# Mutating a nanobody against the sulfur carrier protein ThiS

The target is the sulfur carrier protein ThiS from Bacillales: MTLTINGVEKEIADTILTVEDLIHFFDWGHRVVIVEVNQTILTKDQHGSTTLRNGDQVEIVSFVGGG

The starting nanobody, numbered sequentially rather than by an antibody scheme, is: QVQLQESGGGLVQAGGSLTLSCAVSGLTDSNYIIGWFRQAPGKEREFVAAIIWTLGPTYYTDSVKGRFTISRDNAKNTVFLQMNSLKPEDTAVYYCAAFGLRGATSLEPEESYKYWGQGTQVTVSS

Modelled complex:
Amino acid sequence: MTLTINGVEKEIADTILTVEDLIHFFDWGHRVVIVEVNQTILTKDQHGSTTLRNGDQVEIVSFVGGG
Amino acid sequence: QVQLQESGGGLVQAGGSLTLSCAVSGLTDSNYIIGWFRQAPGKEREFVAAIIWTLGPTYYTDSVKGRFTISRDNAKNTVFLQMNSLKPEDTAVYYCAAFGLRGATSLEPEESYKYWGQGTQVTVSS
């Protein structure tokens, strides 16, 4: 499927089903992340239950901490 | 246009407290990050704290964690930075900044933030 991630179109494997899957695909499971799907900001507990569809617009912003 | 105006800076003794305010206007959607940065003389501007405007989650750099609290007033378009247990190392010009979630990938870099206030001086004396 094709997603727009941070303003860039990307081809994503069909095995990626949820926002949480996408976070782990980018190896960001150790980061605090803010995720917006189609202009809706998700809470952390929504990452596992939010399914991704072809053409979804995703914004992912990370916080590493301790700068 | 998003506009940010800081207030509340001043001189305070070490161990003291101070609250900064950031008046925010011109938000075109509800999905903004509002952050505080600071710049000490001769140093680069550094991230202090951020808040997600609509949901309220907060983020802090390690050196202020437990001492500073960022918050917002639901009835006003204002973000606060409550600074407790102030140290001389906290002396800096403090800036309020904002960005919409699009176009940035991280909270900490100043280049993620598109809109800036003019800054307010905080001086912590020993």

Every structure and binding effect described here is a computed prediction, and none has been measured.

## Design 1: Thr105 to Ser

Engineered into the starting nanobody, our first baseline, the Thr105 to Ser mutation is predicted to leave binding about the same. Serine keeps the hydroxyl of this CDR3 residue and drops a methyl group. Neither version settles into a reliable pose on the target, so there are no contacts to compare, and threonine stays.

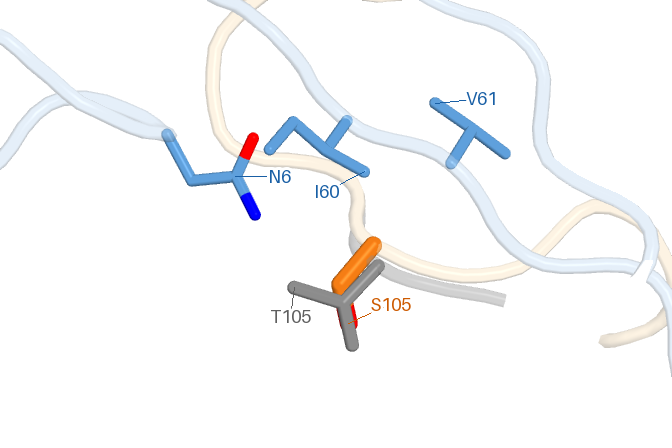
Thr105 to Ser with target Asn6, Ile60 and Val61, showing the old side chain in gray, the new one in orange and the target's residues in blue. Throughout, dashed lines are the polar contacts of just the one model drawn; the discussion ignores those that don't recur across predictions.

## Design 2: Leu55 to Trp and Ser106 to Tyr

The variant with Leu55 to Trp in CDR2 and Ser106 to Tyr in CDR3 has lower predicted affinity than the baseline. Both mutations add large aromatic rings, which can bury plenty of surface but need room. The pose remains uncertain, so we cannot tell whether either is crowded.

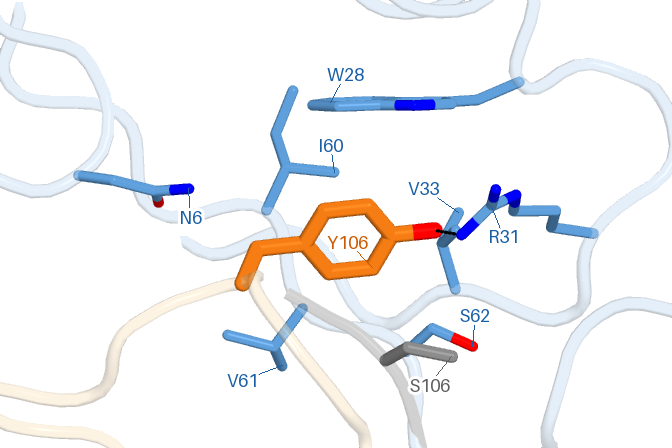
Ser106 to Tyr with target Asn6, Trp28 and Ile60 to Ser62, the old binder overlaid on the new pose.

## Design 3: Phe99 to Trp, Leu101 to Tyr, Arg102 to His and Leu107 to Ile

In this design, Phe99 to Trp, Leu101 to Tyr, Arg102 to His and Leu107 to Ile make the binder less sticky in the prediction. Together they give CDR3 more rings and remove its arginine's dependable positive charge. No clear binding mode emerges to show which change matters.

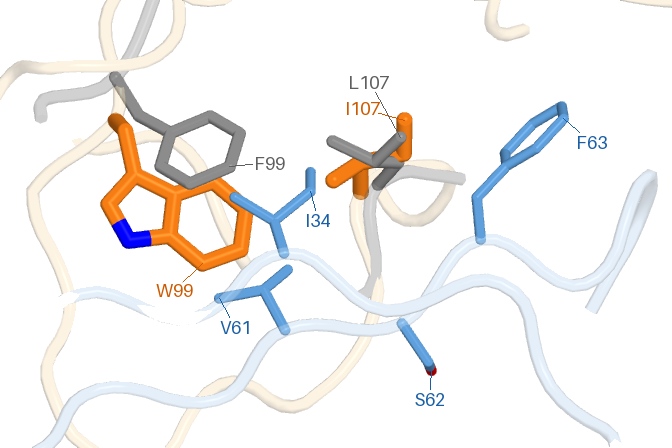
Leu107 to Ile and Phe99 to Trp with target Ile34, Val61, Ser62 and Phe63.

## Design 4: Ala104 to Tyr and Ser106 to Trp

Introduced into the baseline, Ala104 to Tyr and Ser106 to Trp are predicted to loosen binding. Two small CDR3 side chains become very large ones. The loop may not accommodate that bulk, though without a trustworthy pose this is a guess.

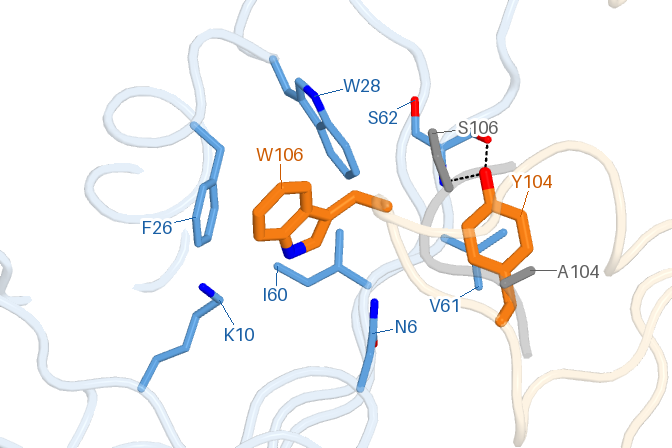
Ser106 to Trp and Ala104 to Tyr with target residues including Asn6, Phe26 and Trp28, the old binder overlaid on the new pose.

## Design 5: Asn31 to Ile and Arg102 to Ile

Pairing Asn31 to Ile in CDR1 with Arg102 to Ile in CDR3 reduces the computed affinity. Each trades a side chain that can form hydrogen bonds for plain hydrocarbon. That could cost polar interactions, but the complex is too poorly defined to identify any.

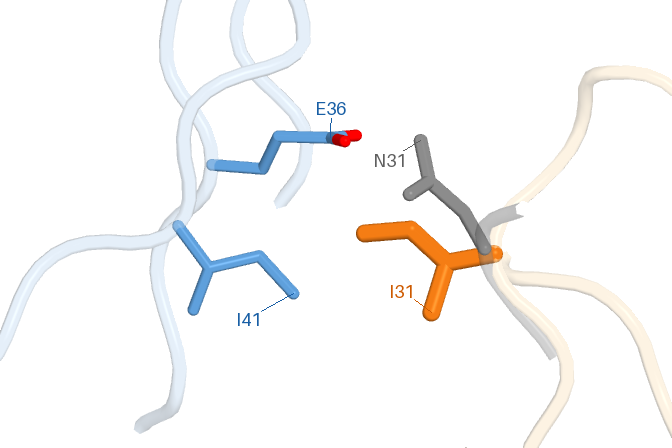
Asn31 to Ile with target Glu36 and Ile41, the old binder overlaid on the new pose.

## Design 6: Ile52 to Ser

On its own, Ile52 to Ser renders the binder less sticky toward the target in the model. The pose is still unresolved, but a single mutation is easier to interpret: this CDR2 position seems to prefer a larger hydrophobic side chain to a small polar one.

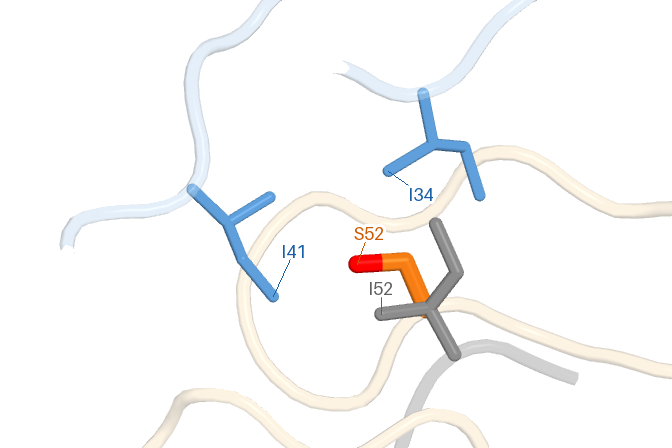
Ile52 to Ser with target Ile34 and Ile41.

## Design 7: Tyr59 to Asp and Ala104 to Gly

Built into the baseline, Tyr59 to Asp and Ala104 to Gly are expected to weaken binding. CDR2 exchanges an aromatic ring for a negative charge, while CDR3 loses a methyl group and becomes more flexible. Both remove nonpolar surface, a possible cause that the uncertain pose cannot confirm.

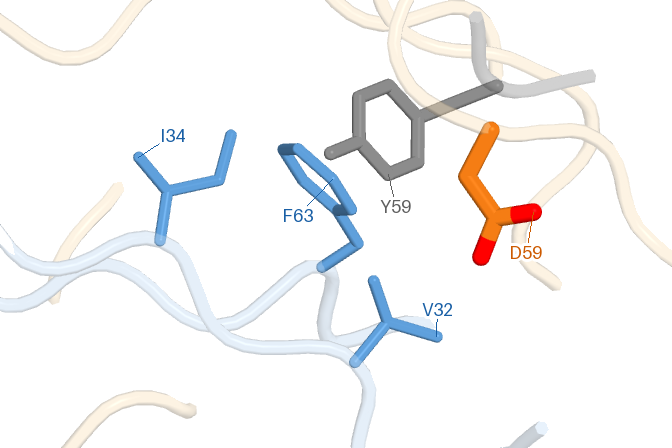
Tyr59 to Asp with target Val32, Ile34 and Phe63.

## Design 8: Phe99 to Ile, Leu101 to His, Thr105 to Met and Leu107 to Gly

The combination of Phe99 to Ile, Leu101 to His, Thr105 to Met and Leu107 to Gly lowers predicted affinity. It rearranges much of CDR3's hydrophobic surface, removing a ring and both leucines while adding methionine. No dependable contacts are available to explain the result.

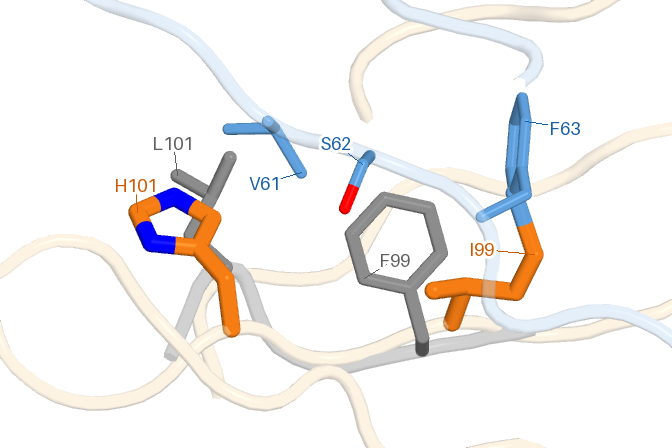
Leu101 to His and Phe99 to Ile with target Val61, Ser62 and Phe63, the old binder overlaid on the new pose.

## Design 9: Leu101 to Asn and Leu107 to Asp

Here, Leu101 to Asn and Leu107 to Asp leave the modelled binder less sticky. The replacements resemble leucine in shape but are polar or charged, and so are costly to bury. The pose stays ambiguous, although the result suggests that at least one of these CDR3 positions needs a hydrophobic residue. We still have the starting sequence as our baseline.

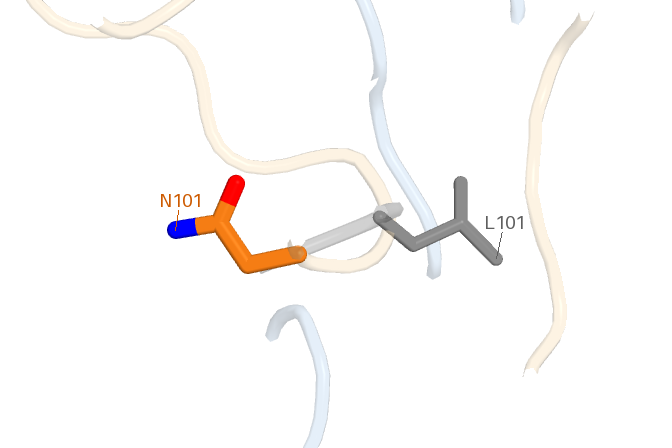
Leu101 to Asn, with the old binder overlaid on the new pose and no target residue close enough to draw.

## Design 10: Pro109 to Ala and Tyr113 to Phe

Engineered into CDR3, Pro109 to Ala and Tyr113 to Phe are predicted to tighten binding. A well-defined pose appears where the baseline had none. The binder's Ala109 rests against target Val61 and Phe63 and forms a backbone-to-backbone hydrogen bond with target Ser62. The binder's Phe113 also packs against that phenylalanine.

Proline has no backbone NH and restricts the chain's shape, so alanine may free the loop to pair with the target's strand. Removing the tyrosine hydroxyl may also suit the nonpolar patch. The mutations arrive together, so neither gets sole credit, and both enter the baseline.

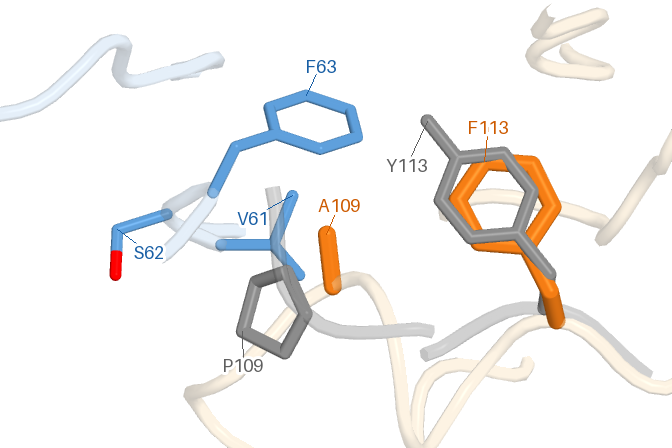
Pro109 to Ala and Tyr113 to Phe with target Val61, Ser62 and Phe63, the old binder overlaid on the new pose.

## Design 11: Asn31 to Phe and Leu107 to Ile

Against the new baseline, the Asn31 to Phe and Leu107 to Ile variant has weaker predicted affinity, and the pose becomes uncertain again. In the baseline, the binder's Asn31 hydrogen-bonds to target Glu36, which a phenylalanine side chain cannot do. The binder's Leu107 lies against target Phe26 and Trp28 and pairs its backbone with target Ser62. Isoleucine branches closer to the backbone and may fit less well there. Either change could be responsible, and neither is kept.

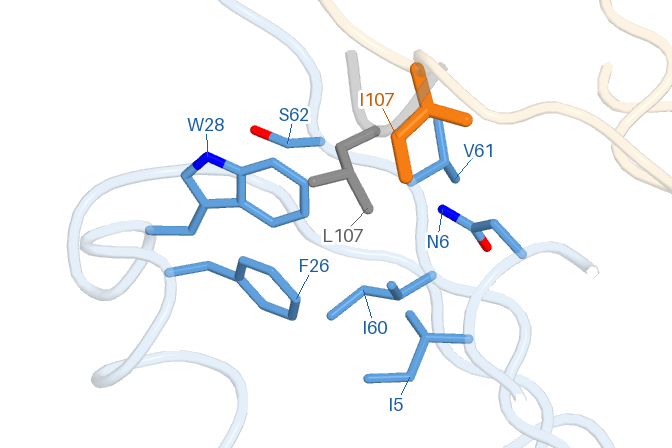
Leu107 to Ile with target residues including Phe26, Trp28 and Ser62.

## Design 12: Thr58 to Pro, Gly100 to Ala, Ala104 to Val and Glu108 to Asn

In this design, Thr58 to Pro, Gly100 to Ala, Ala104 to Val and Glu108 to Asn make the binder stickier in the prediction. The binder's Ala104 only grazed target Asn6 and Val61, whereas valine's extra methyl groups pack against both. Binder position 108 goes from packing against target Val64 to lightly brushing it and Ser62. Pro58 and Ala100, like their predecessors, make no lasting target contact, though they may stiffen their loops.

Elsewhere, the binder's Asn31 gains a hydrogen bond to the backbone of target Gln39 and packs against target Ile41. Binder Tyr59 picks up target Phe63, while binder Leu101 loses target Glu59. Val104 is a plausible contributor, but it is never tested alone. All four mutations carry forward.

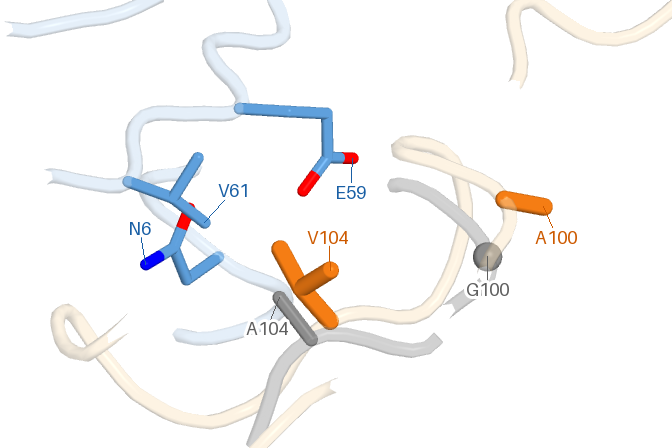
Ala104 to Val and Gly100 to Ala with target Asn6, Glu59 and Val61.

## Design 13: Ile33 to Lys

Placed in the baseline's CDR1, Ile33 to Lys is predicted to loosen binding sharply. The binder's isoleucine sat against target Ile34, hydrocarbon on hydrocarbon, and with lysine no reliable pose remains. The likely problem is a charge pushed into a hydrophobic contact, where it gives up water for little in return. Isoleucine stays.

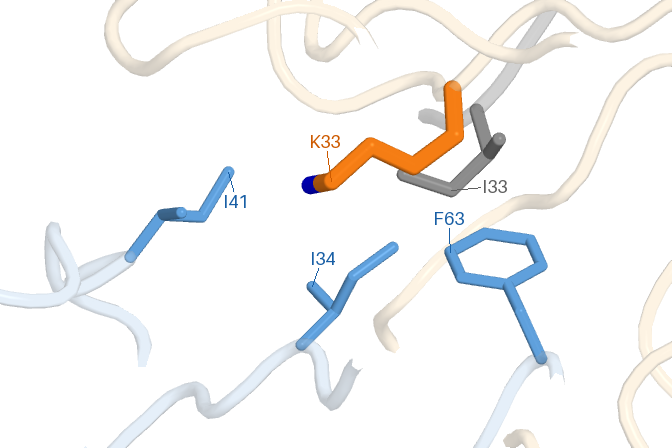
Ile33 to Lys with target Ile34, Ile41 and Phe63.

## Design 14: Tyr59 to Glu, Arg102 to Trp, Leu107 to Phe and Phe113 to Leu

The variant carrying Tyr59 to Glu, Arg102 to Trp, Leu107 to Phe and Phe113 to Leu has much lower predicted affinity, and it loses the defined pose. In the baseline, binder Tyr59 covers target Val32, Ile34 and Phe63, a nonpolar patch that probably suits glutamate poorly. Binder Arg102 packs against target Gln39 and hydrogen-bonds to it. Binder Leu107 nestles against target Trp28 and Ile60 while pairing with the Ser62 backbone, and binder Phe113 just brushes target Phe63. With so much disturbed at once, the blame cannot be divided, and the baseline stands.

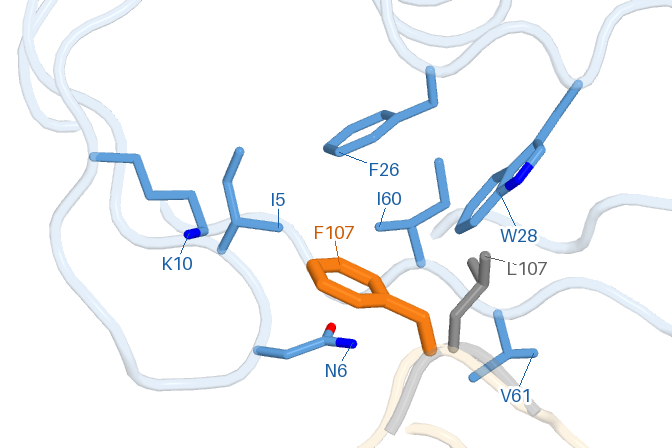
Leu107 to Phe with target residues including Phe26, Trp28 and Ile60.

## Design 15: Leu101 to Gly and Ala109 to Ser

Together, Leu101 to Gly and Ala109 to Ser render the binder far less sticky in the model, with no clear pose. The binder's Leu101 spanned target Ile34, Glu36 and Ile41, and glycine has no side chain to fill that space. Serine at binder position 109 could in principle keep the backbone bond to target Ser62, but it brings a hydroxyl to where alanine met target Val61 and Phe63. Both changes plausibly erode hydrophobic packing, and both are dropped.

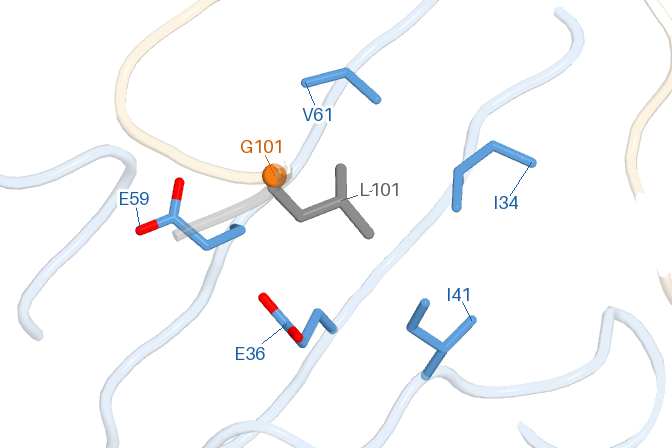
Leu101 to Gly with target Ile34, Glu36, Ile41, Glu59 and Val61.

## Design 16: Ser112 to Glu

Added to the baseline, Ser112 to Glu is predicted to strengthen binding. This CDR3 position makes only glancing contact with target Val61, before and after. Elsewhere, binder Val104 gains packing against target Glu59, and binder Arg102 stops packing against target Gln39. The effect may be an indirect adjustment of the loop, as the contacts do not really explain it. Glu112 joins the baseline.

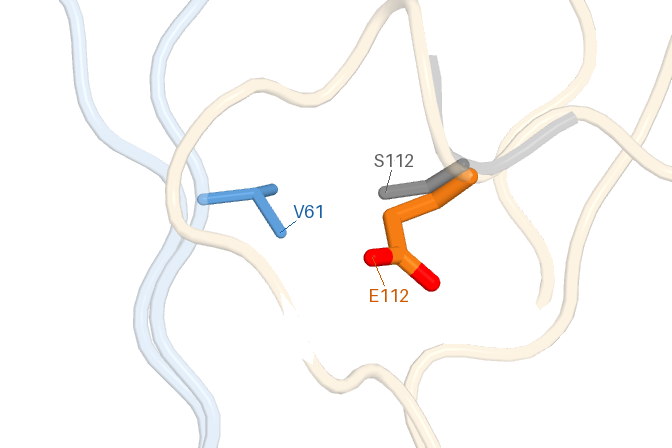
Ser112 to Glu with target Val61.

## Design 17: Pro57 to Ile and Glu111 to Arg

The variant with Pro57 to Ile in CDR2 and Glu111 to Arg in CDR3 raises the computed affinity. The binder's Pro57 had no consistent target contact, and isoleucine only just reaches target Thr43. Binder position 111 reverses its charge without steadily touching the target in either form. Loop shape or longer-range electrostatics could be involved, but the contacts offer little explanation. Both mutations are kept.

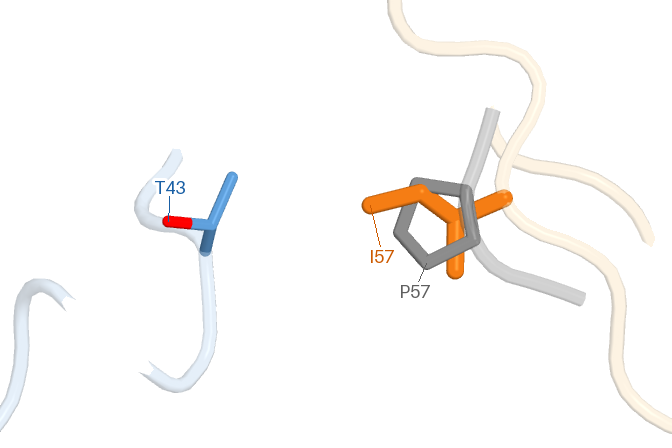
Pro57 to Ile with target Thr43.

## What ThiS wants from a binder

Design 17 is the best overall, with a confidently modelled interface and far better predicted binding than the start. It accumulates the mutations of designs 10, 12, 16 and 17: QVQLQESGGGLVQAGGSLTLSCAVSGLTDSNYIIGWFRQAPGKEREFVAAIIWTLGIPYYTDSVKGRFTISRDNAKNTVFLQMNSLKPEDTAVYYCAAFALRGVTSLNAEREFKYWGQGTQVTVSS

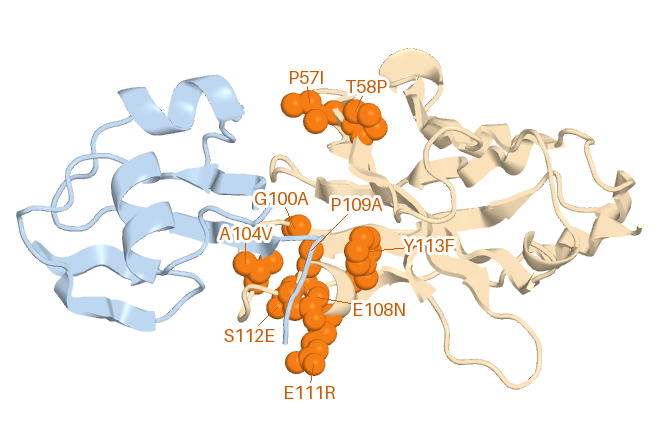
The final complex, with the target in pale blue, the binder in pale orange and the side chains that differ from the start as orange spheres.

The predictions favor hydrophobic coverage of the target's Ile34, Ile41, Val61 and Phe63. The binder's aliphatic Ile33, Ile52, Leu55 and Leu101 cover the two isoleucines between them. Its aromatic Tyr59, Phe113 and framework Phe47 gather around target Phe63 along with the small Ala50, while its Phe99 and Val104 meet target Val61.

They also favor a CDR3 that can pair with the target's backbone. Binder Leu107 and Ala109 both form backbone hydrogen bonds with target Ser62, with the leucine side chain reaching target Trp28, Arg31 and Ile60. Every design replacing that leucine fares worse, though always alongside other mutations.

Polar side chains are favored where they have partners: binder Asn31 with target Glu36 and the Gln39 backbone, and binder Arg102 with target Gln39. Binder Ser106 adds a backbone hydrogen bond to target Asn6. Charges appear acceptable at binder positions 111 and 112, which have little or no target contact.

The clearest things to avoid, according to the predictions, are charged or small polar residues in the hydrophobic contacts, as the single mutations at binder positions 33 and 52 suggest. Combined mutations argue more tentatively against acidic residues at binder position 59, large rings at 106, and giving up Asn31, Leu101 or Arg102.